Designing a minibinder against a fungal osmotin

A tyrosine sits in a loop of osmotin, a thaumatin-like protein from Basidiobolus meristosporus, offering a broad aromatic ring among small threonine and alanine neighbours. The site around it includes a histidine-bearing loop, a run of aspartates and serines, and parts of two strands. Here a script makes substitutions in an 82-residue helical minibinder against this surface, building each mutant on the best design so far, called the parent. All structures and effects on binding are computed, not measured.

The target sequence: MVYFSQIVAYLLASAYTVSLAPVELAETAPGSHAITFVNRCTHNIWLAALTTTSEPSLPANGGLLPAGNSHVLSVEAGWQGRFWGRTDCNFGAKNTTSNTACLTGDCGSGQEYCGKATGQPPASLAEFKFNGHSNLDFYDISLVDGYNLPITIQPHSKSENGTAYTCTSPSIKNDINLVCPPELQKKDSTGRVIGCNSGCVALGTPELCCSGAHSTPQTCGPSSYSKIFKDACPDCYSYAYDDSSSTFTCSGDYTIQFC

The starting binder: FKWPYEVYKGAAEDYGPEELAERIKNSTKEEFEELKKRVIEKSPKFRELAKKYGANPERAMDFFYGIFKVHGVTAKEFLKNR

This is the structural model for those sequences.
Amino acid sequence: MVYFSQIVAYLLASAYTVSLAPVELAETAPGSHAITFVNRCTHNIWLAALTTTSEPSLPANGGLLPAGNSHVLSVEAGWQGRFWGRTDCNFGAKNTTSNTACLTGDCGSGQEYCGKATGQPPASLAEFKFNGHSNLDFYDISLVDGYNLPITIQPHSKSENGTAYTCTSPSIKNDINLVCPPELQKKDSTGRVIGCNSGCVALGTPELCCSGAHSTPQTCGPSSYSKIFKDACPDCYSYAYDDSSSTFTCSGDYTIQFC
Amino acid sequence: FKWPYEVYKGAAEDYGPEELAERIKNSTKEEFEELKKRVIEKSPKFRELAKKYGANPERAMDFFYGIFKVHGVTAKEFLKNR
């Protein structure tokens, strides 16, 4: 049994400050997040990321992820941004006027690392705010810019007994390209559907983009186009104001699985 | 990401935000399911705000269970700067 006076001193010090307990470990816990990317597709993808705040940044924001492979990225506490997969990339010498290196999700860099450019739609997005409000991680899958790959976000921490939106796993379960209406389809040179644009991306109207006179939740609601995405992924953002069915909270580490 | 705060204020119409969060925190899952039904039934403002923000009231209550019971966030912290 520890001496009574020593126990009391530790308890009082711990109650007053969070960092001084007998634990230099408590004072040095940096709170980083391990993000494991898993490619379960039958084809290669090229990872991409955009940091949406000035700090912190990522140590790397792109790279090849071969079919069946995984990659772990360490992300600093407080990071906010989005991850996606690029498809059908060719980073060789440019010989076309398009200058687009990847057929979906291209980040405009012409190389495996992305710059500060947003991914060219269509692209399914995994979005995070680590250590946000109340020191919680916020995450979602967004189809507001359309779809190119199925995504699952799986927190490593789990909440027992099926609490919705808390450490649970949003997932695009079906290939949306199979139900993509022709006016939204992105095709490759052989005519194969390789992505499905959102109504906003394909048509550009203020009602579909939630812009101009339609720039509030009261003036911009779901559409027949957003319903296609929402039916395929009830837990995903299908349009700009889809917050209440599409945002999740957890803490810790995550797996982002493609396919 | 704005809906949870306004919608929670509506859900807390009868109890007030601190009391509702405390009841959620102290509930068993069975007690919470009964509290959820009661809050939805007794608060037209909650149902209207949920509809306004495109939220299902039952899913909104489940989100609040995650916040106040599972994560242990207080109502004061949850509504800070909102």

Every residue numbered above 82 below belongs to the target, and the rest belong to the binder. At the start, the binder's fifth helix lies against that tyrosine, Tyr165, and against Leu136, Thr163, Thr166 and Thr249. Its N-terminus reaches Phe138, and residues near both of its ends meet His133.

His71→Met + Val73→Leu is expected to be a weaker binder than the parent. His71, on the fifth helix, nestles against the target's Leu136, Thr166 and Thr249 and hydrogen bonds to Thr249, while Val73 touches Ser134 from a loop. Methionine is a poor replacement for a polar ring, but the mutant has no reliable bound structure, and either substitution could be responsible.

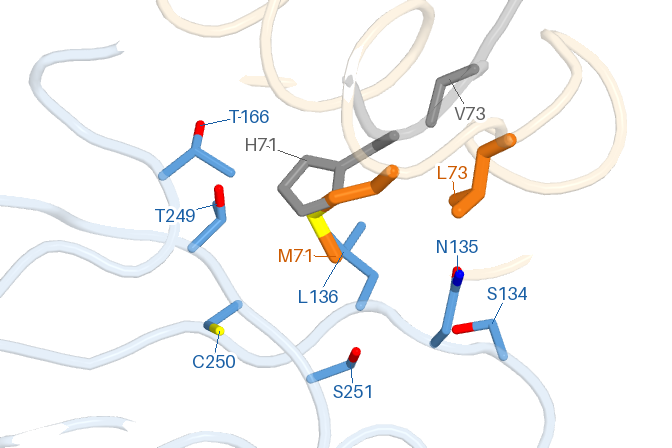
His71→Met + Val73→Leu near the target's Ser134, Leu136, Thr166 and Thr249, with old side chains in gray, new ones in orange and target residues in blue. Here and below, any dashes link polar atoms that lie close in one sampled model; the text goes by what most predictions agree on, which may be fewer bonds.

Arg59→Lys + Glu77→Tyr is far less likely to bind, by the model. In the parent, Arg59 of the fifth helix both leans on and hydrogen bonds to the target's Tyr165, and Glu77 of the sixth touches Ser134. Lysine keeps the charge but lacks arginine's flat, multi-donor head, and tyrosine adds bulk. Either might matter, though the model cannot place this mutant with confidence.

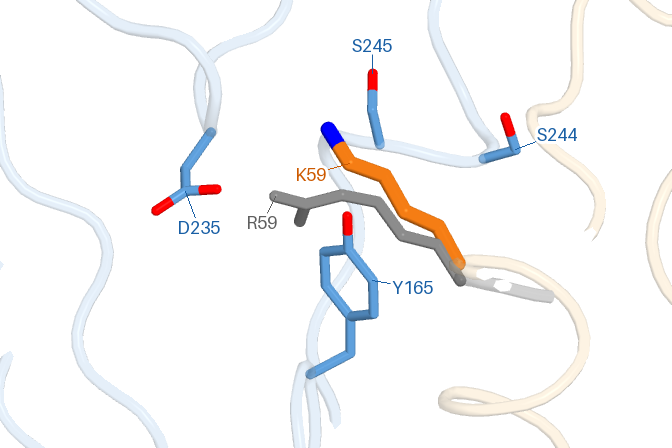
Arg59→Lys beside the target's Tyr165, Asp235, Ser244 and Ser245.

With Phe1→Met + Phe63→Ile, a stronger binder is expected, and this mutant becomes the parent. Met1 keeps the terminal contacts with Phe138 and Thr247, while position 63 on the fifth helix trades Thr249 for Tyr165 and Ser245. Trp3 gains a touch on Ser245 and a hydrogen bond to the Ser244 backbone, and the Lys51 backbone bonds to Gln218, although Tyr5 leaves His133. Shedding two rigid rings may let the binder settle differently, but neither substitution can be credited alone.

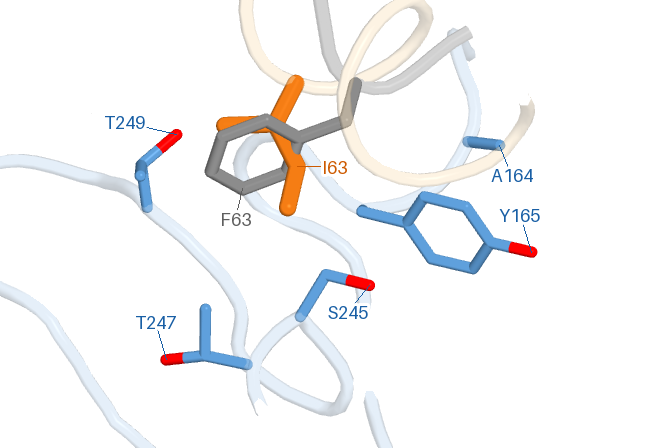
Phe63→Ile among the target's Tyr165, Ser245, Thr247 and Thr249.

Gly54→Trp + Asn56→Arg is expected to be a much weaker binder. Both loop residues hold the target through their main chain, Gly54 bonding to the backbone of Ser244 and Asn56 to Asp243. Such a close approach probably leaves little room for large side chains, and may need glycine's flexibility. No dependable pose emerges to confirm this.

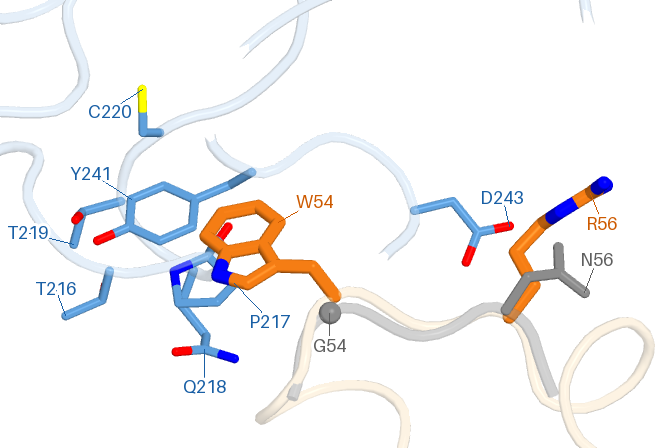
Gly54→Trp + Asn56→Arg, overlaid on the parent's pose, near the target's Gln218, Tyr241 and Asp243.

By the model, Asn81→Thr is less likely to bind. Near the C-terminus, threonine still rests against the target's His133, but the backbone hydrogen bond that Asn81 makes to it disappears. A branched side chain may shift the tail in this parent, and Tyr5's return to His133 apparently does not compensate.

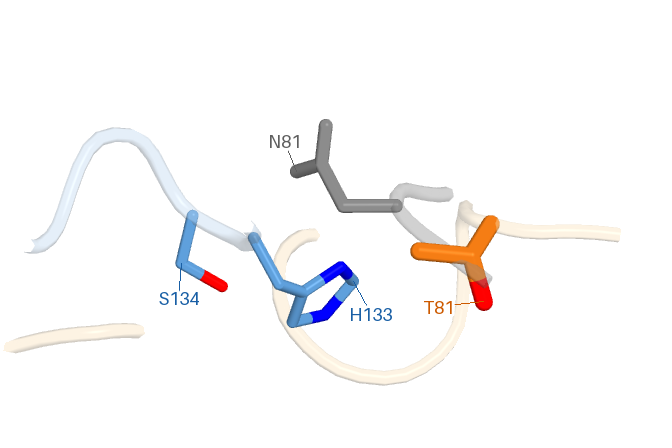
Asn81→Thr next to the target's His133 and Ser134.

Pro4→Leu is expected to be a much stronger binder and is carried forward. Proline, in the first helix, has no lasting contact with the target, whereas leucine reaches both His133 and Phe138. Covering these two rings with a nonpolar side chain is the likely source of the gain. Asn81 also picks up a hydrogen bond to the backbone of Ser134.

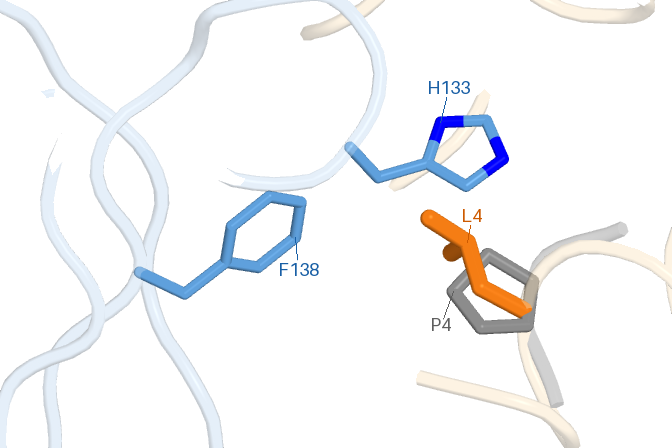
Pro4→Leu with the target's His133 and Phe138.

The model finds Met1→Ile + Ile67→Leu far less likely to bind. In the parent, Met1 lies on the target's Phe138 and Ile67, in the fifth helix, on Leu136. Both replacements stay hydrophobic but alter the branching, which suggests that shape matters at one or both spots. The mutant's placement is too uncertain to say more.

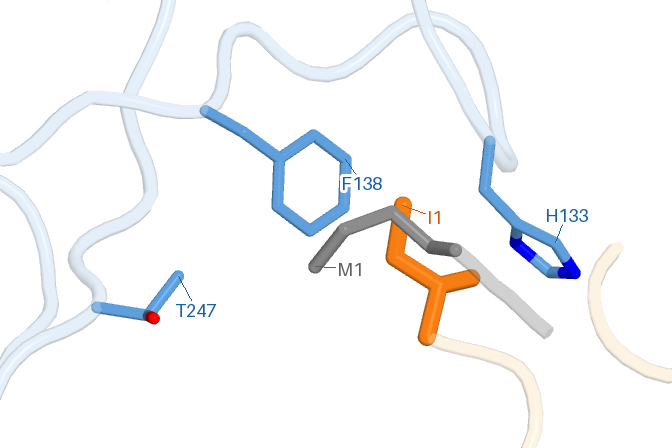
Met1→Ile near the target's His133, Phe138 and Thr247.

Tyr8→Phe + Asn81→Thr is about as likely to bind as the parent, by the model, so the parent stays. Position 8, in the first helix, makes no consistent target contact with either ring. Thr81 gives up asparagine's bond to Ser134, but this time keeps both its packing and its backbone hydrogen bond with His133, which may explain why no cost shows.

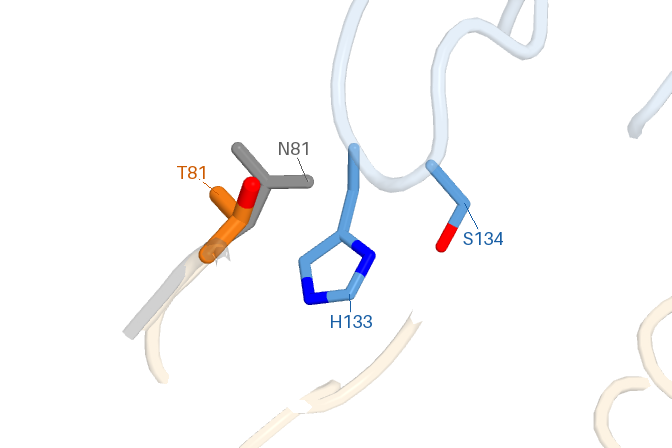
Asn81→Thr, from the Tyr8→Phe + Asn81→Thr mutant, beside the target's His133 and Ser134.

A weaker binder is expected from Lys51→Glu. This fourth-helix position keeps its backbone bond to the target's Gln218 but no longer lies against that residue, and Ile63 loses touch with Tyr165. Glutamate has a shorter nonpolar stem than lysine, and its negative charge may also be unwelcome at a site with several aspartates.

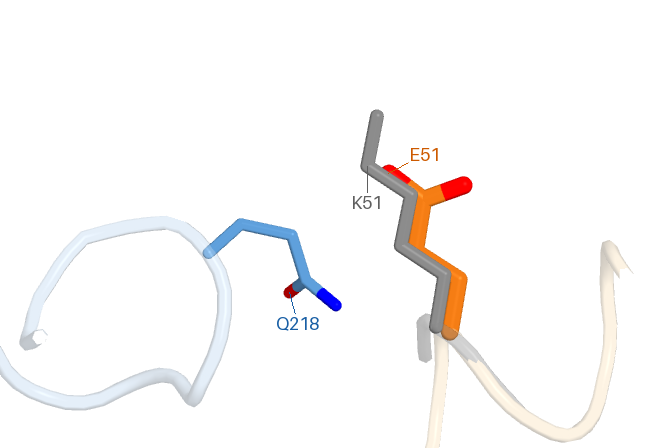
Lys51→Glu alongside the target's Gln218.

Ile67→Val is less likely to bind, by the model. Valine, one carbon smaller, still reaches the target's Leu136, but Ile63, a turn away, comes off Tyr165. A new hydrogen bond from Lys29 to the Gly162 backbone appears too. Together these hint that the full bulk of isoleucine helps set how the fifth helix sits.

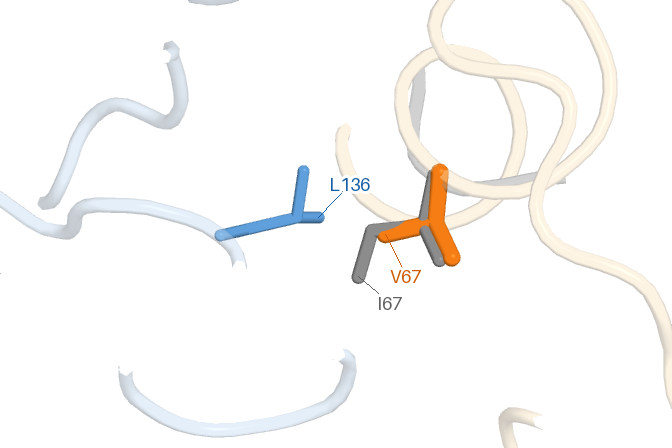
Ile67→Val facing the target's Leu136.

Leu49→Ala + Asn81→Thr is expected to be a stronger binder and takes over as the parent. Neither leucine nor alanine at position 49, in the fourth helix, holds a regular contact with the target. Thr81 again keeps both interactions with His133 and drops the bond to Ser134. Since threonine brings no gain in its earlier appearances, an indirect effect of Ala49 is plausible, but the contacts do not explain the improvement.

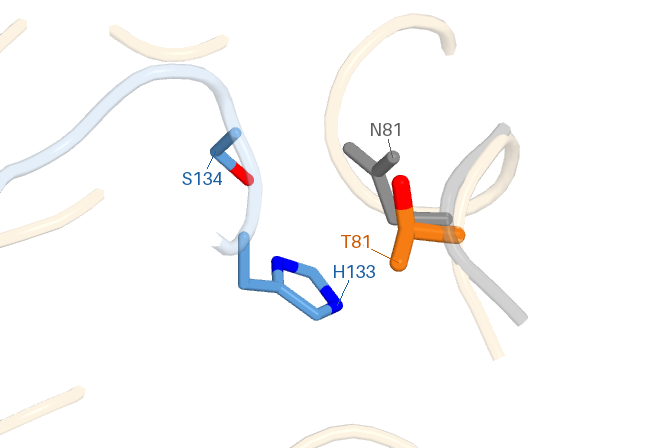
Asn81→Thr, from the Leu49→Ala + Asn81→Thr mutant, with the target's His133 and Ser134.

Leu4→Ile + Phe78→His is much less likely to bind, according to the model. Ile4 still touches His133 and Phe138, and His78, in the sixth helix, even adds hydrogen bonds to His133. However, Thr81 loses its hold on that same histidine, and Ile67 leaves Leu136. The new polar bonds seem to come at the expense of the wider fit, though the two substitutions cannot be separated.

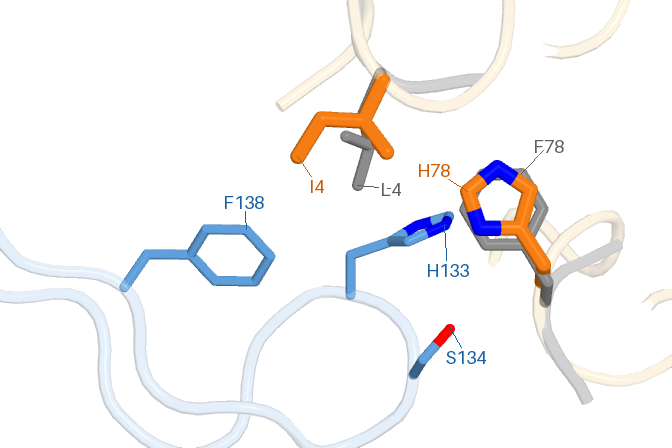
Leu4→Ile + Phe78→His around the target's His133, Ser134 and Phe138.

For Leu4→Pro + Asp62→His, the expectation is a weaker binder. Proline only grazes the two target rings that leucine covers, while position 62 in the fifth helix stays against Tyr165 either way. The result fits the earlier benefit of leucine. New bonds from Lys29 and Thr81 to the backbones of Gly162 and Ser134, respectively, may soften the loss.

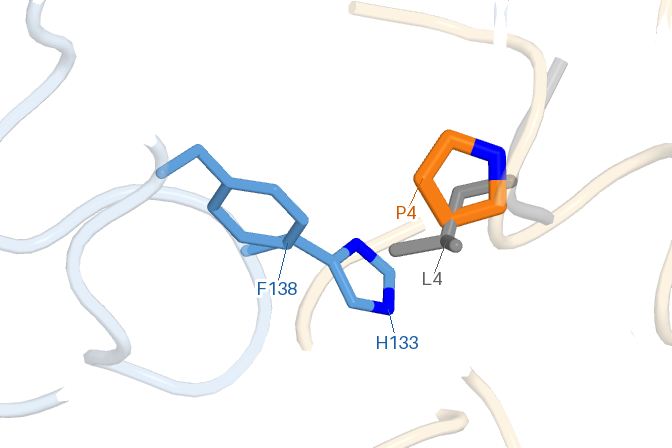
Leu4→Pro beside the target's His133 and Phe138.

Ala60→Leu + Phe78→Val is far less likely to bind, by the model. Ala60, in the fifth helix, just brushes the target's Ser245, and Phe78 rests on His133. Leucine could crowd the first spot and valine could fall short at the second, but without a trustworthy pose both ideas remain guesses.

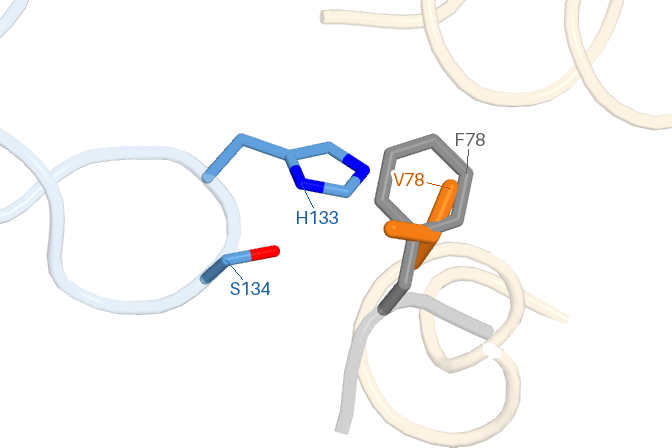
Phe78→Val, superimposed on the parent's pose, near the target's His133 and Ser134.

Lys29→Asp is expected to be a far weaker binder. Neither residue at this third-helix position has a stable target contact, yet the effects spread: Trp3 loses its bond to Ser244, Ile63 leaves Tyr165, and Val70 leaves Thr163. Reversing the charge may repel the acidic site or disturb the binder's own helices. The local contacts offer no explanation.

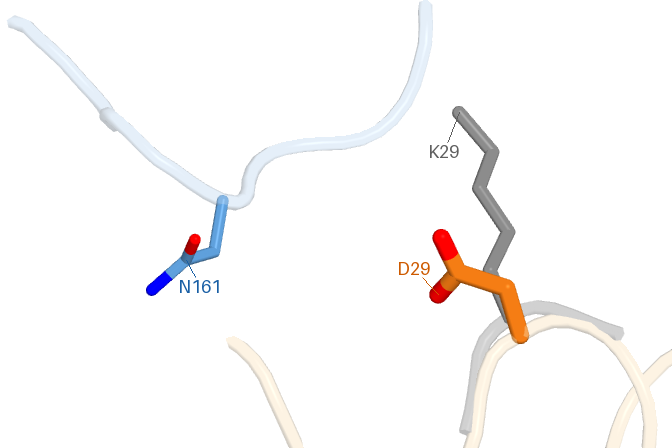
Lys29→Asp and the target's Asn161.

The best design overall is the Leu49→Ala + Asn81→Thr mutant, which also inherits Phe1→Met, Phe63→Ile and Pro4→Leu. It has a confidently modelled interface and is expected to be a much stronger binder than the starting design.

Its sequence: MKWLYEVYKGAAEDYGPEELAERIKNSTKEEFEELKKRVIEKSPKFREAAKKYGANPERAMDIFYGIFKVHGVTAKEFLKTR

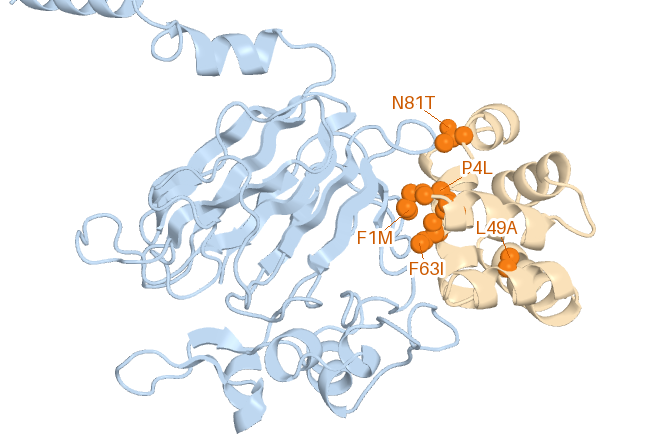
The whole final complex, with the target in pale blue, the binder in pale orange and the side chains that differ from the start as orange spheres.

The predictions favor, most clearly, nonpolar cover for the target's His133 and Phe138. Leucine at binder position 4 spans both rings, supported by a flexible Met1 on Phe138, an aromatic Phe78 on His133, and a tail whose backbone at position 81 bonds to that histidine.

Along the fifth helix, they favor a mix of polar anchors and closely fitted aliphatic side chains. In the final model, Arg59 lies on Tyr165, hydrogen bonds to it and to the backbones of Ser245 and Thr247, and forms a salt bridge with Asp235. His71 bonds to Thr249, while Ile63 covers Tyr165 and Ile67 covers Leu136. The target's Asp243 and Ser244 are met largely by main chain around a compact Gly54, with Trp3 alongside.

The predictions disfavor acidic replacements for Lys29 and Lys51, proline at position 4, and trimming Ile67. On the less certain evidence of paired substitutions, they also argue against bulk in the Gly54 loop, replacing Arg59, His71 or Phe78, and treating similar hydrophobic side chains as interchangeable.